The target is Immunity protein 26 from Paenibacillus sp. 1_12, or possibly one domain of it.

Target sequence: MKVRCRDVVNPSKGTRFMALTRNTEYVVLSMEFYGDSLFAKSKGDFIIYRIIDDDNLLKPYPASIFEICSNRLSSCWVCYRNKDDAMQVLPQEWAYNGFWEQYYNDEPNALLKFDLAKKQIYSEIDN

Starting minibinder sequence: SKYEKAKKLVVKLLNLSEKELENTVDSMVEKDSDDDEIYEFVKDQGEKNPDSFKSFYPGKDATMDDVIDYAFDEMEILFMARKAKK

Co-folded model of the target and the binder:
Amino acid sequence: MKVRCRDVVNPSKGTRFMALTRNTEYVVLSMEFYGDSLFAKSKGDFIIYRIIDDDNLLKPYPASIFEICSNRLSSCWVCYRNKDDAMQVLPQEWAYNGFWEQYYNDEPNALLKFDLAKKQIYSEIDN
Amino acid sequence: SKYEKAKKLVVKLLNLSEKELENTVDSMVEKDSDDDEIYEFVKDQGEKNPDSFKSFYPGKDATMDDVIDYAFDEMEILFMARKAKK
Repeated sequence: MKVRCRDVVNPSKGTRFMALTRNTEYVVLSMEFYGDSLFAKSKGDFIIYRIIDDDNLLKPYPASIFEICSNRLSSCWVCYRNKDDAMQVLPQEWAYNGFWEQYYNDEPNALLKFDLAKKQIYSEIDN
Repeated sequence: SKYEKAKKLVVKLLNLSEKELENTVDSMVEKDSDDDEIYEFVKDQGEKNPDSFKSFYPGKDATMDDVIDYAFDEMEILFMARKAKK
């Protein structure tokens, strides 16, 4: 799934996302769907896309500031939910409790799982 | 490392020492701090140092609130990475 940035303003806070560029296309690597959540509200939407931003960092952004420009879901995506957490749509190899903590801690197995699924998602965008 | 990269960004944006930031992140992990507590720390540090971000983002029309939100995202990375080592 690929999205185009329509706006760089957080809809809830009115602040600017410093690492996004209007009219730039981004590849969605995962999605999160929240109910009543202070985290999602602070990010600007209850639907969150995780993308690699202009600083080359994987970060959560509100879906509402993007326009979908390629609507095909990745073949590696599954639904995953841990207890009362947000439902996630993400690569199967990432669908376990603690993956994101391991990823941000540079754990070798998490980095490998991340890179393999990222390459798969990007290849599907290009055909 | 993602932890070291995020630490250097927050140190510059909020004009903190690395040791002060590391001790704060360790305390937040021990207390299992929520997002509001982390945000309030970042906000308080940004307000104490209102010009620190200008050397990091020259020529951008960023406000202090924009920088606080950016630094908060980096603090979440520090928290998650440190939590994994626990």

Every structure here is computed rather than measured, as is every verdict on whether a change strengthens, weakens or maintains binding.

## Three charged residues

What does K5→L + D73→N + K83→E do to the starting binder? The variant is computed to be strongly unfavorable, and the start remains the running best.

In the starting design, D73 on binder helix 5 forms a salt bridge with target K43 and rests against target K59. Binder K5 and K83 only graze target L57 and E101, respectively. Asparagine removes a negative charge beside the lysines, while glutamate puts one near E101. Either could be costly, but the variant cannot be reliably placed on the target, so its contacts are unknown.

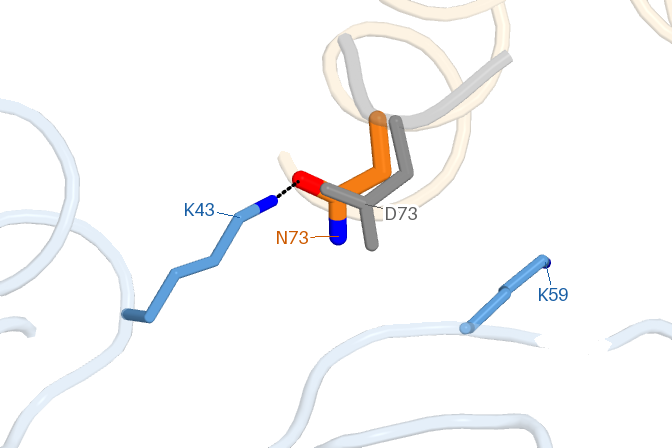
D73→N beside target K43 and K59, with the old side chain in gray, the new one in orange and target residues in blue. Throughout, dashed lines are the polar contacts of just the one model drawn; the discussion ignores those that don't recur across predictions.

## Acids on helix 5

How does the binder respond to D65→N + E76→A? The pair is expected to hurt.

Binder position 65 brushes target T15 with either side chain. The clearer change is at E76, whose salt bridge with target K43 disappears when it becomes a short, uncharged alanine. That loss is the likelier cause, although the substitutions are not tested separately.

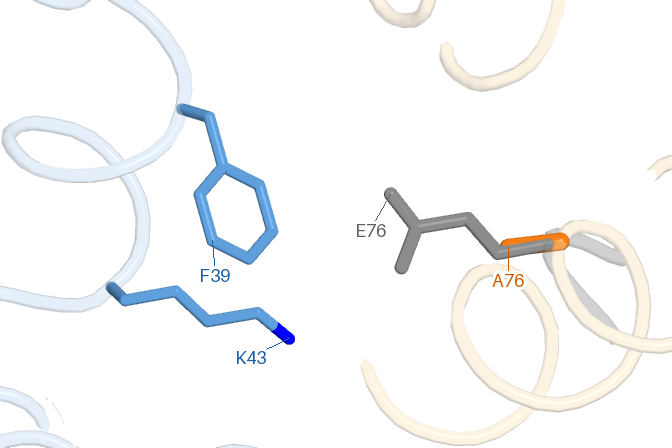
E76→A, shown with target F39 and K43.

## Near both ends of the chain

What about K2→I + A84→S? This combination is computed to be unfavorable, so the start stays in place.

Binder K2, in helix 1, lies against target Y103, Y104 and D106, and holds D106 through a backbone hydrogen bond and a salt bridge. Isoleucine keeps the tyrosine contacts and the backbone bond but cannot pair with the charge. Binder S84 turns alanine's packing against target N105 into a hydrogen bond, and binder S1 gains one to D106. These additions apparently fail to offset what is lost.

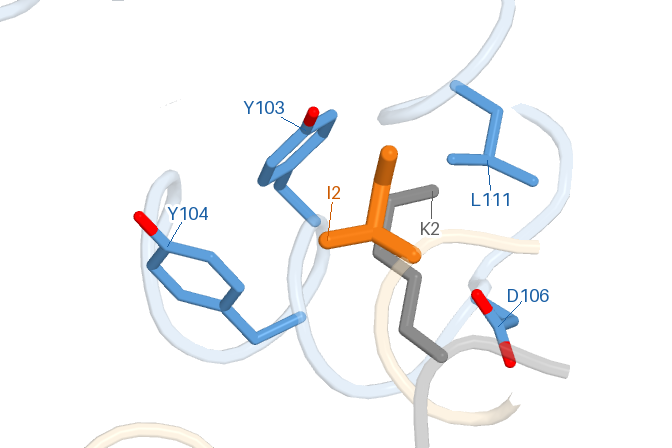
K2→I among target Y103, Y104, D106 and L111.

## Along helix 5

Where does E74→M + M80→L + K85→Q take the design? It is expected to help a great deal, and all three substitutions enter the running best.

Binder position 74 gives up a salt bridge with target K59 for hydrophobic contact with target L57, while binder D73 picks up the pairing with K59. Binder L80 still sits against target E101 and Y104, though it loses methionine's contact with W100. Q85 keeps the packing against target N105 and adds a hydrogen bond, as suits neighboring amides. Binder S1 and K5 also gain hydrogen bonds to target D106 and the D55 backbone, respectively.

Plausibly, the binder gains a greasy contact without leaving K59 unpaired, but no one substitution can claim the credit.

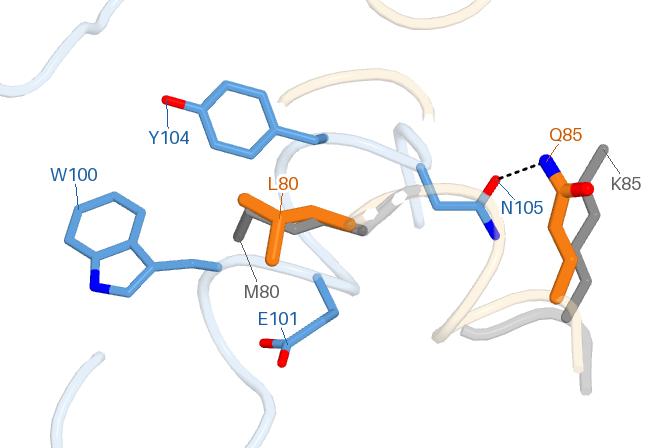
M80→L and K85→Q facing target W100, E101, Y104 and N105.

## A loop and helix 3

Does N15→G + F41→Y make a difference? The change is computed to be favorable, and both substitutions are carried forward in the new running best.

Neither binder position touches the target consistently, before or after, and the hydrogen bonds just gained by binder S1 and K5 disappear. The contacts do not explain this result. Glycine's freedom in a loop or tyrosine's added hydroxyl might suit the binder's own fold, but that is conjecture.

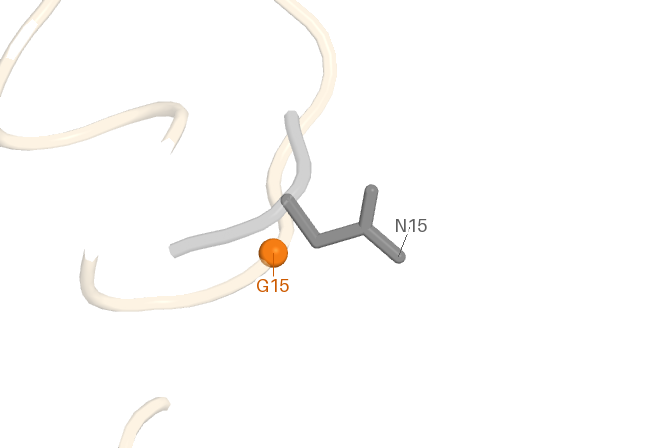
N15→G, with no target residue near enough to be drawn.

## A methyl and a hydroxyl

What follows from V67→I + A84→S? The variant is expected to hurt badly and is set aside.

On helix 5, binder V67 only skims target M18, and the larger isoleucine makes fuller contact. Binder S84 retains alanine's contacts with target E101 and N105 and adds a hydrogen bond to E107. These apparent gains leave the drop unexplained. A84→S has now appeared in two unfavorable variants, and serine does favor helices less than alanine, but it has a companion each time.

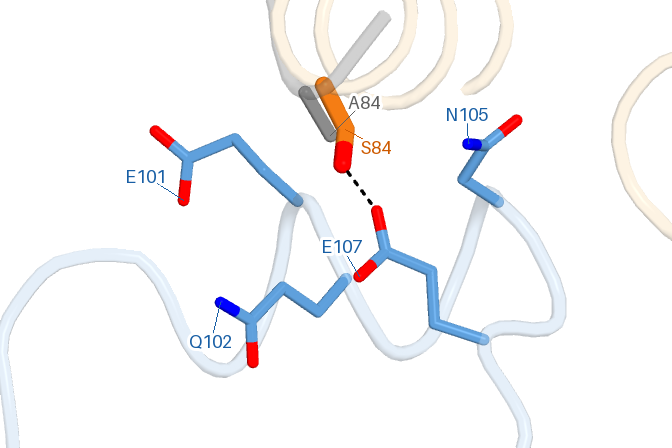
A84→S near target E101, Q102, N105 and E107.

## Tryptophan, glycine and proline

How does Y57→W + D66→G + F72→P fare? It is computed to be highly unfavorable.

Binder W57 contacts target M18 as the tyrosine did. Binder D66 had hydrogen-bonded to the backbone of target R16 and nestled against R16 and M18, whereas glycine hardly reaches either. Binder P72 loses phenylalanine's faint contact with target K43. Further along, binder Y70 and Q85 lose packing, while D65 and D69 find new contacts around target N10, T15 and F17. Glycine and proline both tend to destabilize helices, so a disturbed helix 5 is a reasonable suspect.

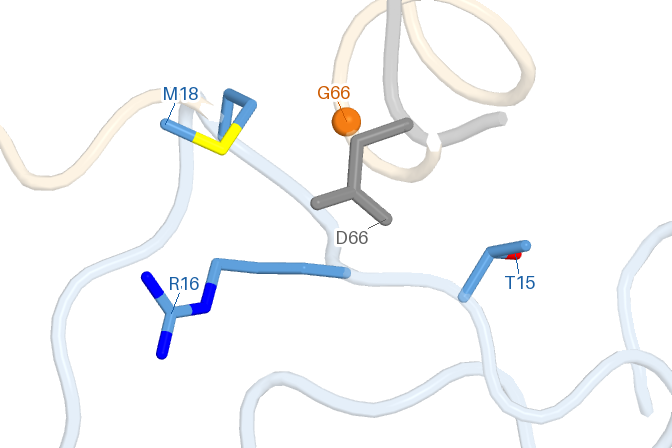
D66→G next to target T15, R16 and M18.

## A pair of asparagines

What is the effect of D73→N + K83→N? A large loss of binding is expected, leaving the running best unchanged.

In the running best, binder D73 forms salt bridges with target K43 and K59, and binder K83 forms one with target E101. N73 manages only a hydrogen bond to K43, and N83 scarcely meets E101. New contacts from binder S1, D61 and Y70 do not make up the difference. Both variants containing D73→N fare very poorly, suggesting that the lysines need an acid, though both also change position 83.

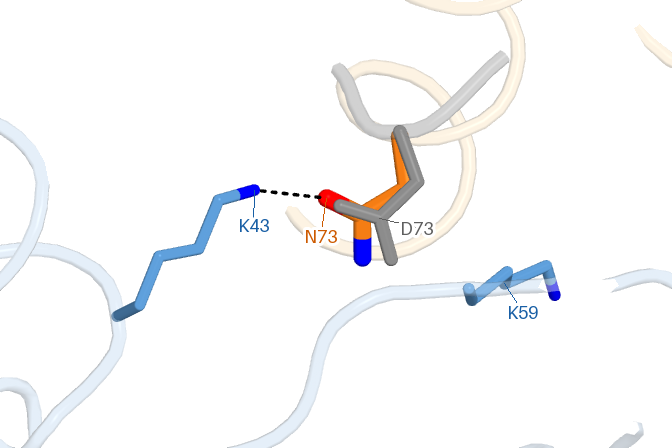
D73→N alongside target K43 and K59.

## Moving bulk around

What happens with I77→A + A81→H? This swap is computed to be very unfavorable.

Binder I77 and A81 sit a helical turn apart, both against target Y104, with A81 also touching target N105. The variant has no dependable bound structure to inspect. One inference is that shrinking I77 strips hydrophobic cover from the tyrosine, while histidine crowds a spot sized for a methyl group.

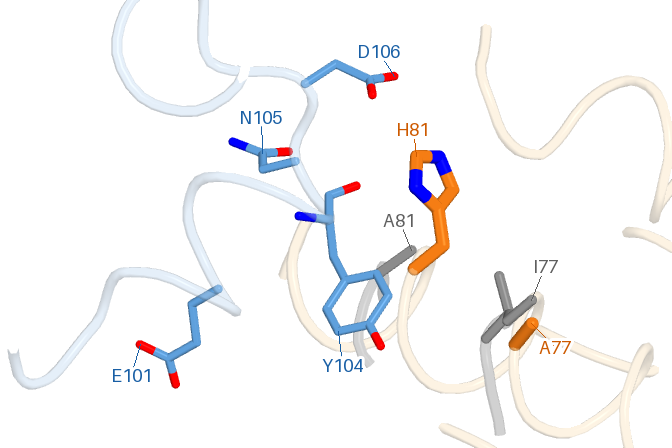
I77→A and A81→H with target E101, Y104, N105 and D106.

## Positions 69 and 74

How about D69→W + M74→V? Together they are expected to hurt, and neither is kept.

Binder D69 makes a salt bridge with target K13 and a hydrogen bond to target T15. Tryptophan leans on the same residues but makes neither bond. Binder V74, shorter than methionine, loses target L57 and only grazes K59, and binder D73 lets go of K59 as well. The cost could come from the bulky ring, from the loosened hold around L57 and K59, or from both.

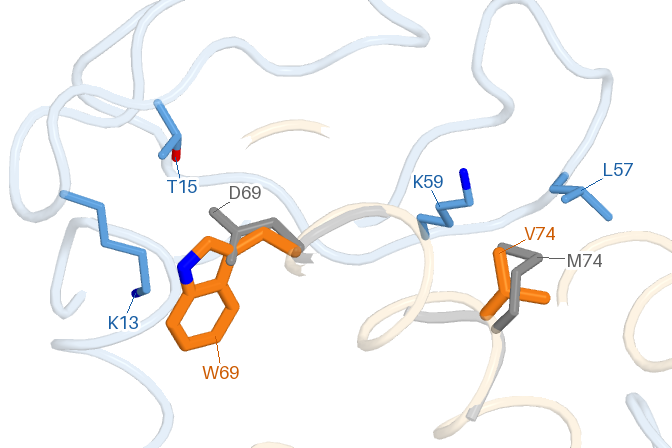
D69→W and M74→V, drawn with target K13, T15, L57 and K59.

## Smaller side chains

What does F53→V + Y57→A + V67→A bring? Binding is expected to stay about the same, and the running best is retained.

Binder position 53, in helix 4, has no lasting target contact either way. Alanine at binder loop position 57 reduces tyrosine's packing against target M18 to a light touch, and position 67 remains marginal. The ring at 57 therefore seems dispensable here, perhaps because binder A62, D66 and Y70 also surround M18.

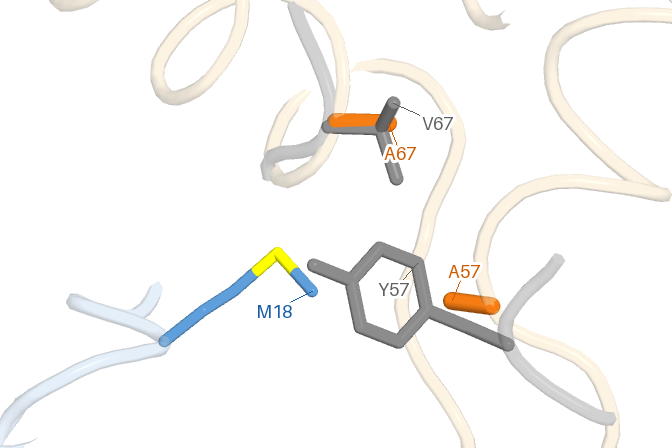
Y57→A and V67→A around target M18.

## Serine, histidine and glutamine

Does D69→S + F72→H + K83→Q shift the balance? The variant is computed to be roughly neutral and is not adopted.

Binder S69 stays against target T15 but loses the hydrogen bond to it and the salt bridge with target K13. Binder H72 gives up a slight contact with target K43, and binder Q83 lies against target E101 without lysine's charge pairing.

Evidently these salt bridges are not essential. That makes D73→N the stronger suspect in the variants that also altered K83, and suggests D69→W + M74→V suffered from more than losing the acid at 69.

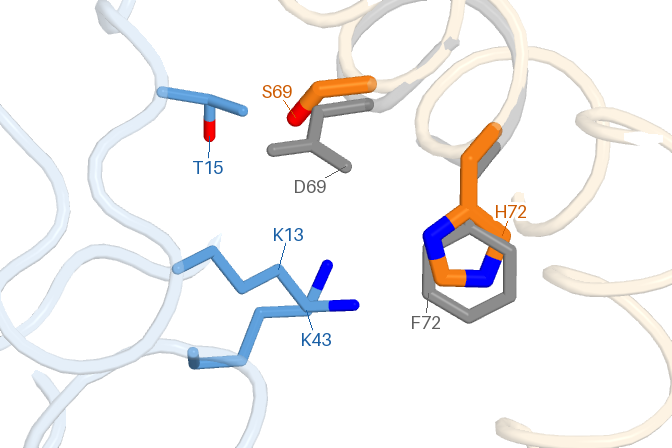
D69→S and F72→H near target K13, T15 and K43.

## Adding charges

What comes of Y39→L + I77→E + A81→K? The set is expected to hurt severely.

Binder L39 loses tyrosine's slight touch on target K13. Binder E77 replaces hydrophobic packing against target Y104 with a hydrogen bond, and K81 leaves alanine's seat against Y104 and N105 to form a salt bridge with target D106. Meanwhile, binder K2 loses its backbone bond and packing with D106, and D73 its packing with target K59. The new polar bonds look like a poor trade for a close nonpolar fit around Y104.

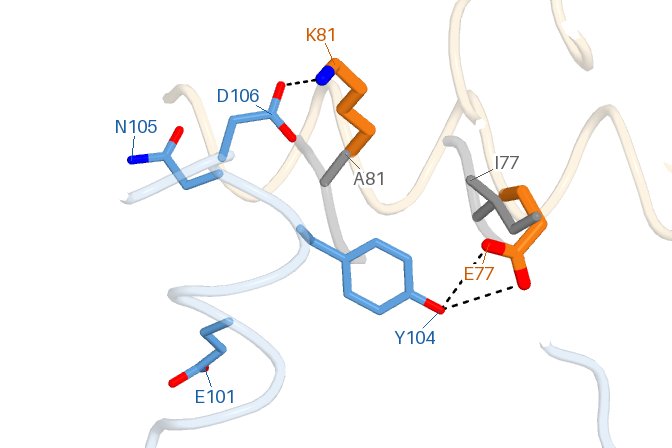
I77→E and A81→K facing target E101, Y104, N105 and D106.

## Two binder tyrosines

What if the substitutions are Y39→F + Y57→L? The result is computed to be unfavorable.

Binder F39 skims target K13 just as tyrosine did. Binder L57 no longer holds contact with target M18, while binder Y70 gains packing against target D55. Since alanine was tolerated at 57, losing the ring is an incomplete explanation. Leucine's shape in that loop or the missing hydroxyl at 39 may matter, but the contacts cannot decide.

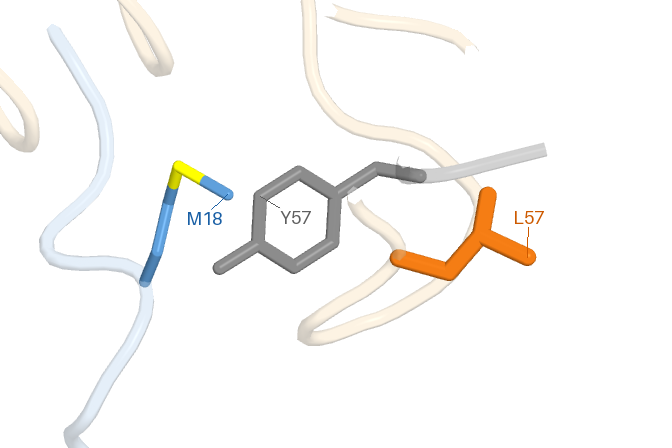
Y57→L beside target M18.

## Helices 3 and 5

How does K48→E + L80→M compare with the running best? It is computed to be essentially equivalent, so K48 and L80 stay.

Binder position 48 is off the interface with either charge. Methionine at binder position 80 meets target E101 and Y104 just as leucine does. Either hydrophobic side chain seems to serve, which hints that the earlier large gain owed more to E74→M, K85→Q or both.

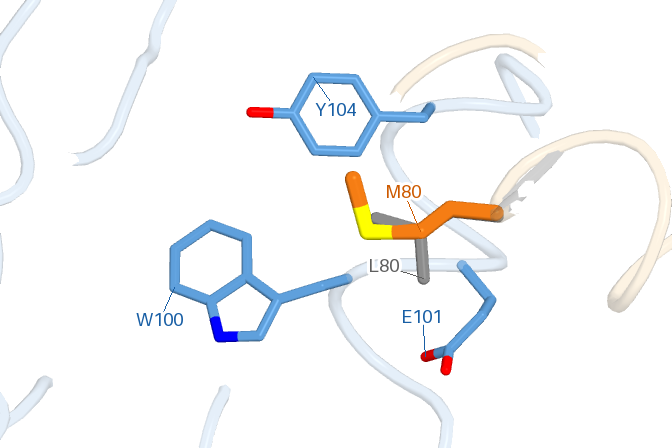
L80→M with target W100, E101 and Y104.

## Trading lysine and tyrosine

What does K2→Y + Y39→K do? It is expected to hurt substantially.

Binder Y2 keeps the contacts with target Y103 and Y104 and the backbone bond to D106. It also reaches target L57 and L58, hydrogen-bonding to the L58 backbone, but forfeits the D106 salt bridge. Binder K39 brings a positive charge close to target K13. Although binder K5, L9 and K60 gain contacts, binder D69 loses its pairing with K13 and D73 separates from target K59. Repulsion and lost charge pairs probably outweigh the extra packing.

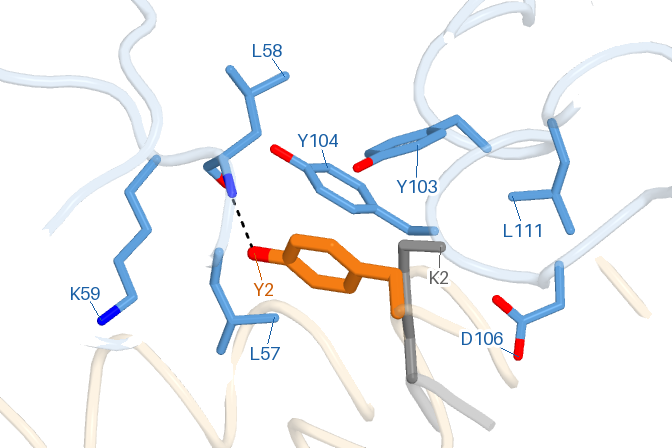
K2→Y among target L57, L58, K59, Y103, Y104 and D106.

## Neutral polar side chains

And S1→N + D65→T + A81→Q? This variant is computed to be strongly unfavorable and is not kept.

Binder S1 and D65 only lightly touch target D106 and T15, respectively, whereas A81 fits against target Y104 and N105. No trustworthy bound arrangement emerges for the variant. Crowding at 81 is a plausible cause, since histidine, lysine and glutamine there all accompany large losses, though never alone.

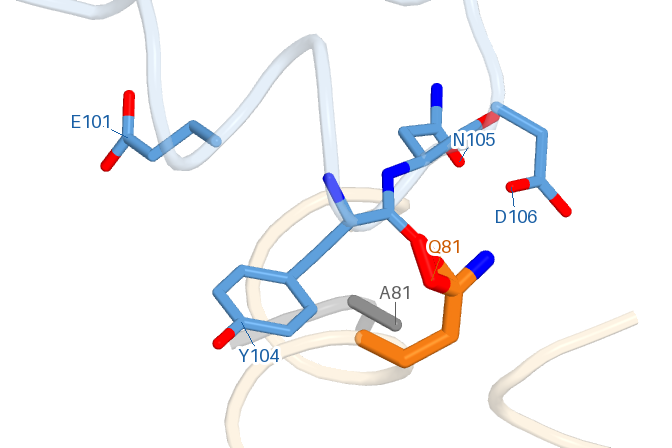
A81→Q near target E101, Y104, N105 and D106.

## What this target wants

The best design overall carries N15→G + F41→Y + E74→M + M80→L + K85→Q and is predicted to bind far better than the start, with a confidently modelled interface.

Its sequence: SKYEKAKKLVVKLLGLSEKELENTVDSMVEKDSDDDEIYEYVKDQGEKNPDSFKSFYPGKDATMDDVIDYAFDMMEILFLARKAQK

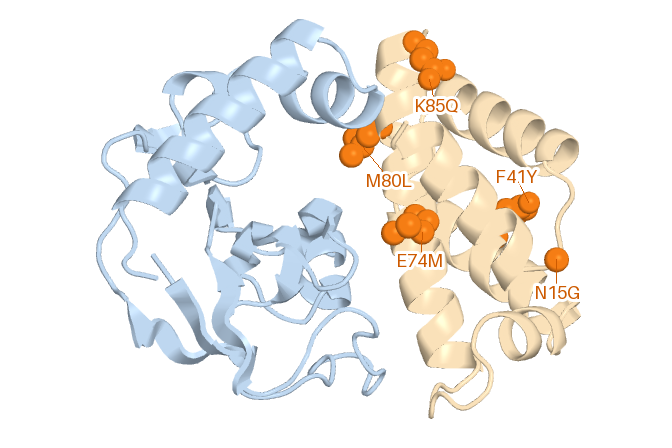
The whole final complex, with the target in pale blue, the binder in pale orange and side chains that differ from the start as orange spheres.

Since every variant combines substitutions, preferences at single positions are inferences. The predictions favor an interface carried by binder helix 5, with a nonpolar face against target Y104: isoleucine at 77, leucine or methionine at 80, and a small alanine at 81. Beside target N105, they favor alanine at 84 and glutamine at 85. Methionine at 74 suits target L57.

The charges that appear most valuable are binder D73, between target K43 and K59, and binder K2, against target D106. Binder D66 and Y70 cover target R16 and M18, and an acid at 76 seemed useful in the starting design. The salt bridges from binder 69 and 83 and the ring at 57 look more negotiable. Binder G15 and Y41 are favored as a pair, for reasons the interface does not reveal.

The predictions argue against bulk at 81, a smaller or charged residue at 77, neutralizing 2 or 73, a positive charge near target K13, and glycine or proline within helix 5. New hydrogen bonds or extra packing are not expected to pay when they displace the fit around Y104 or the key charge pairs.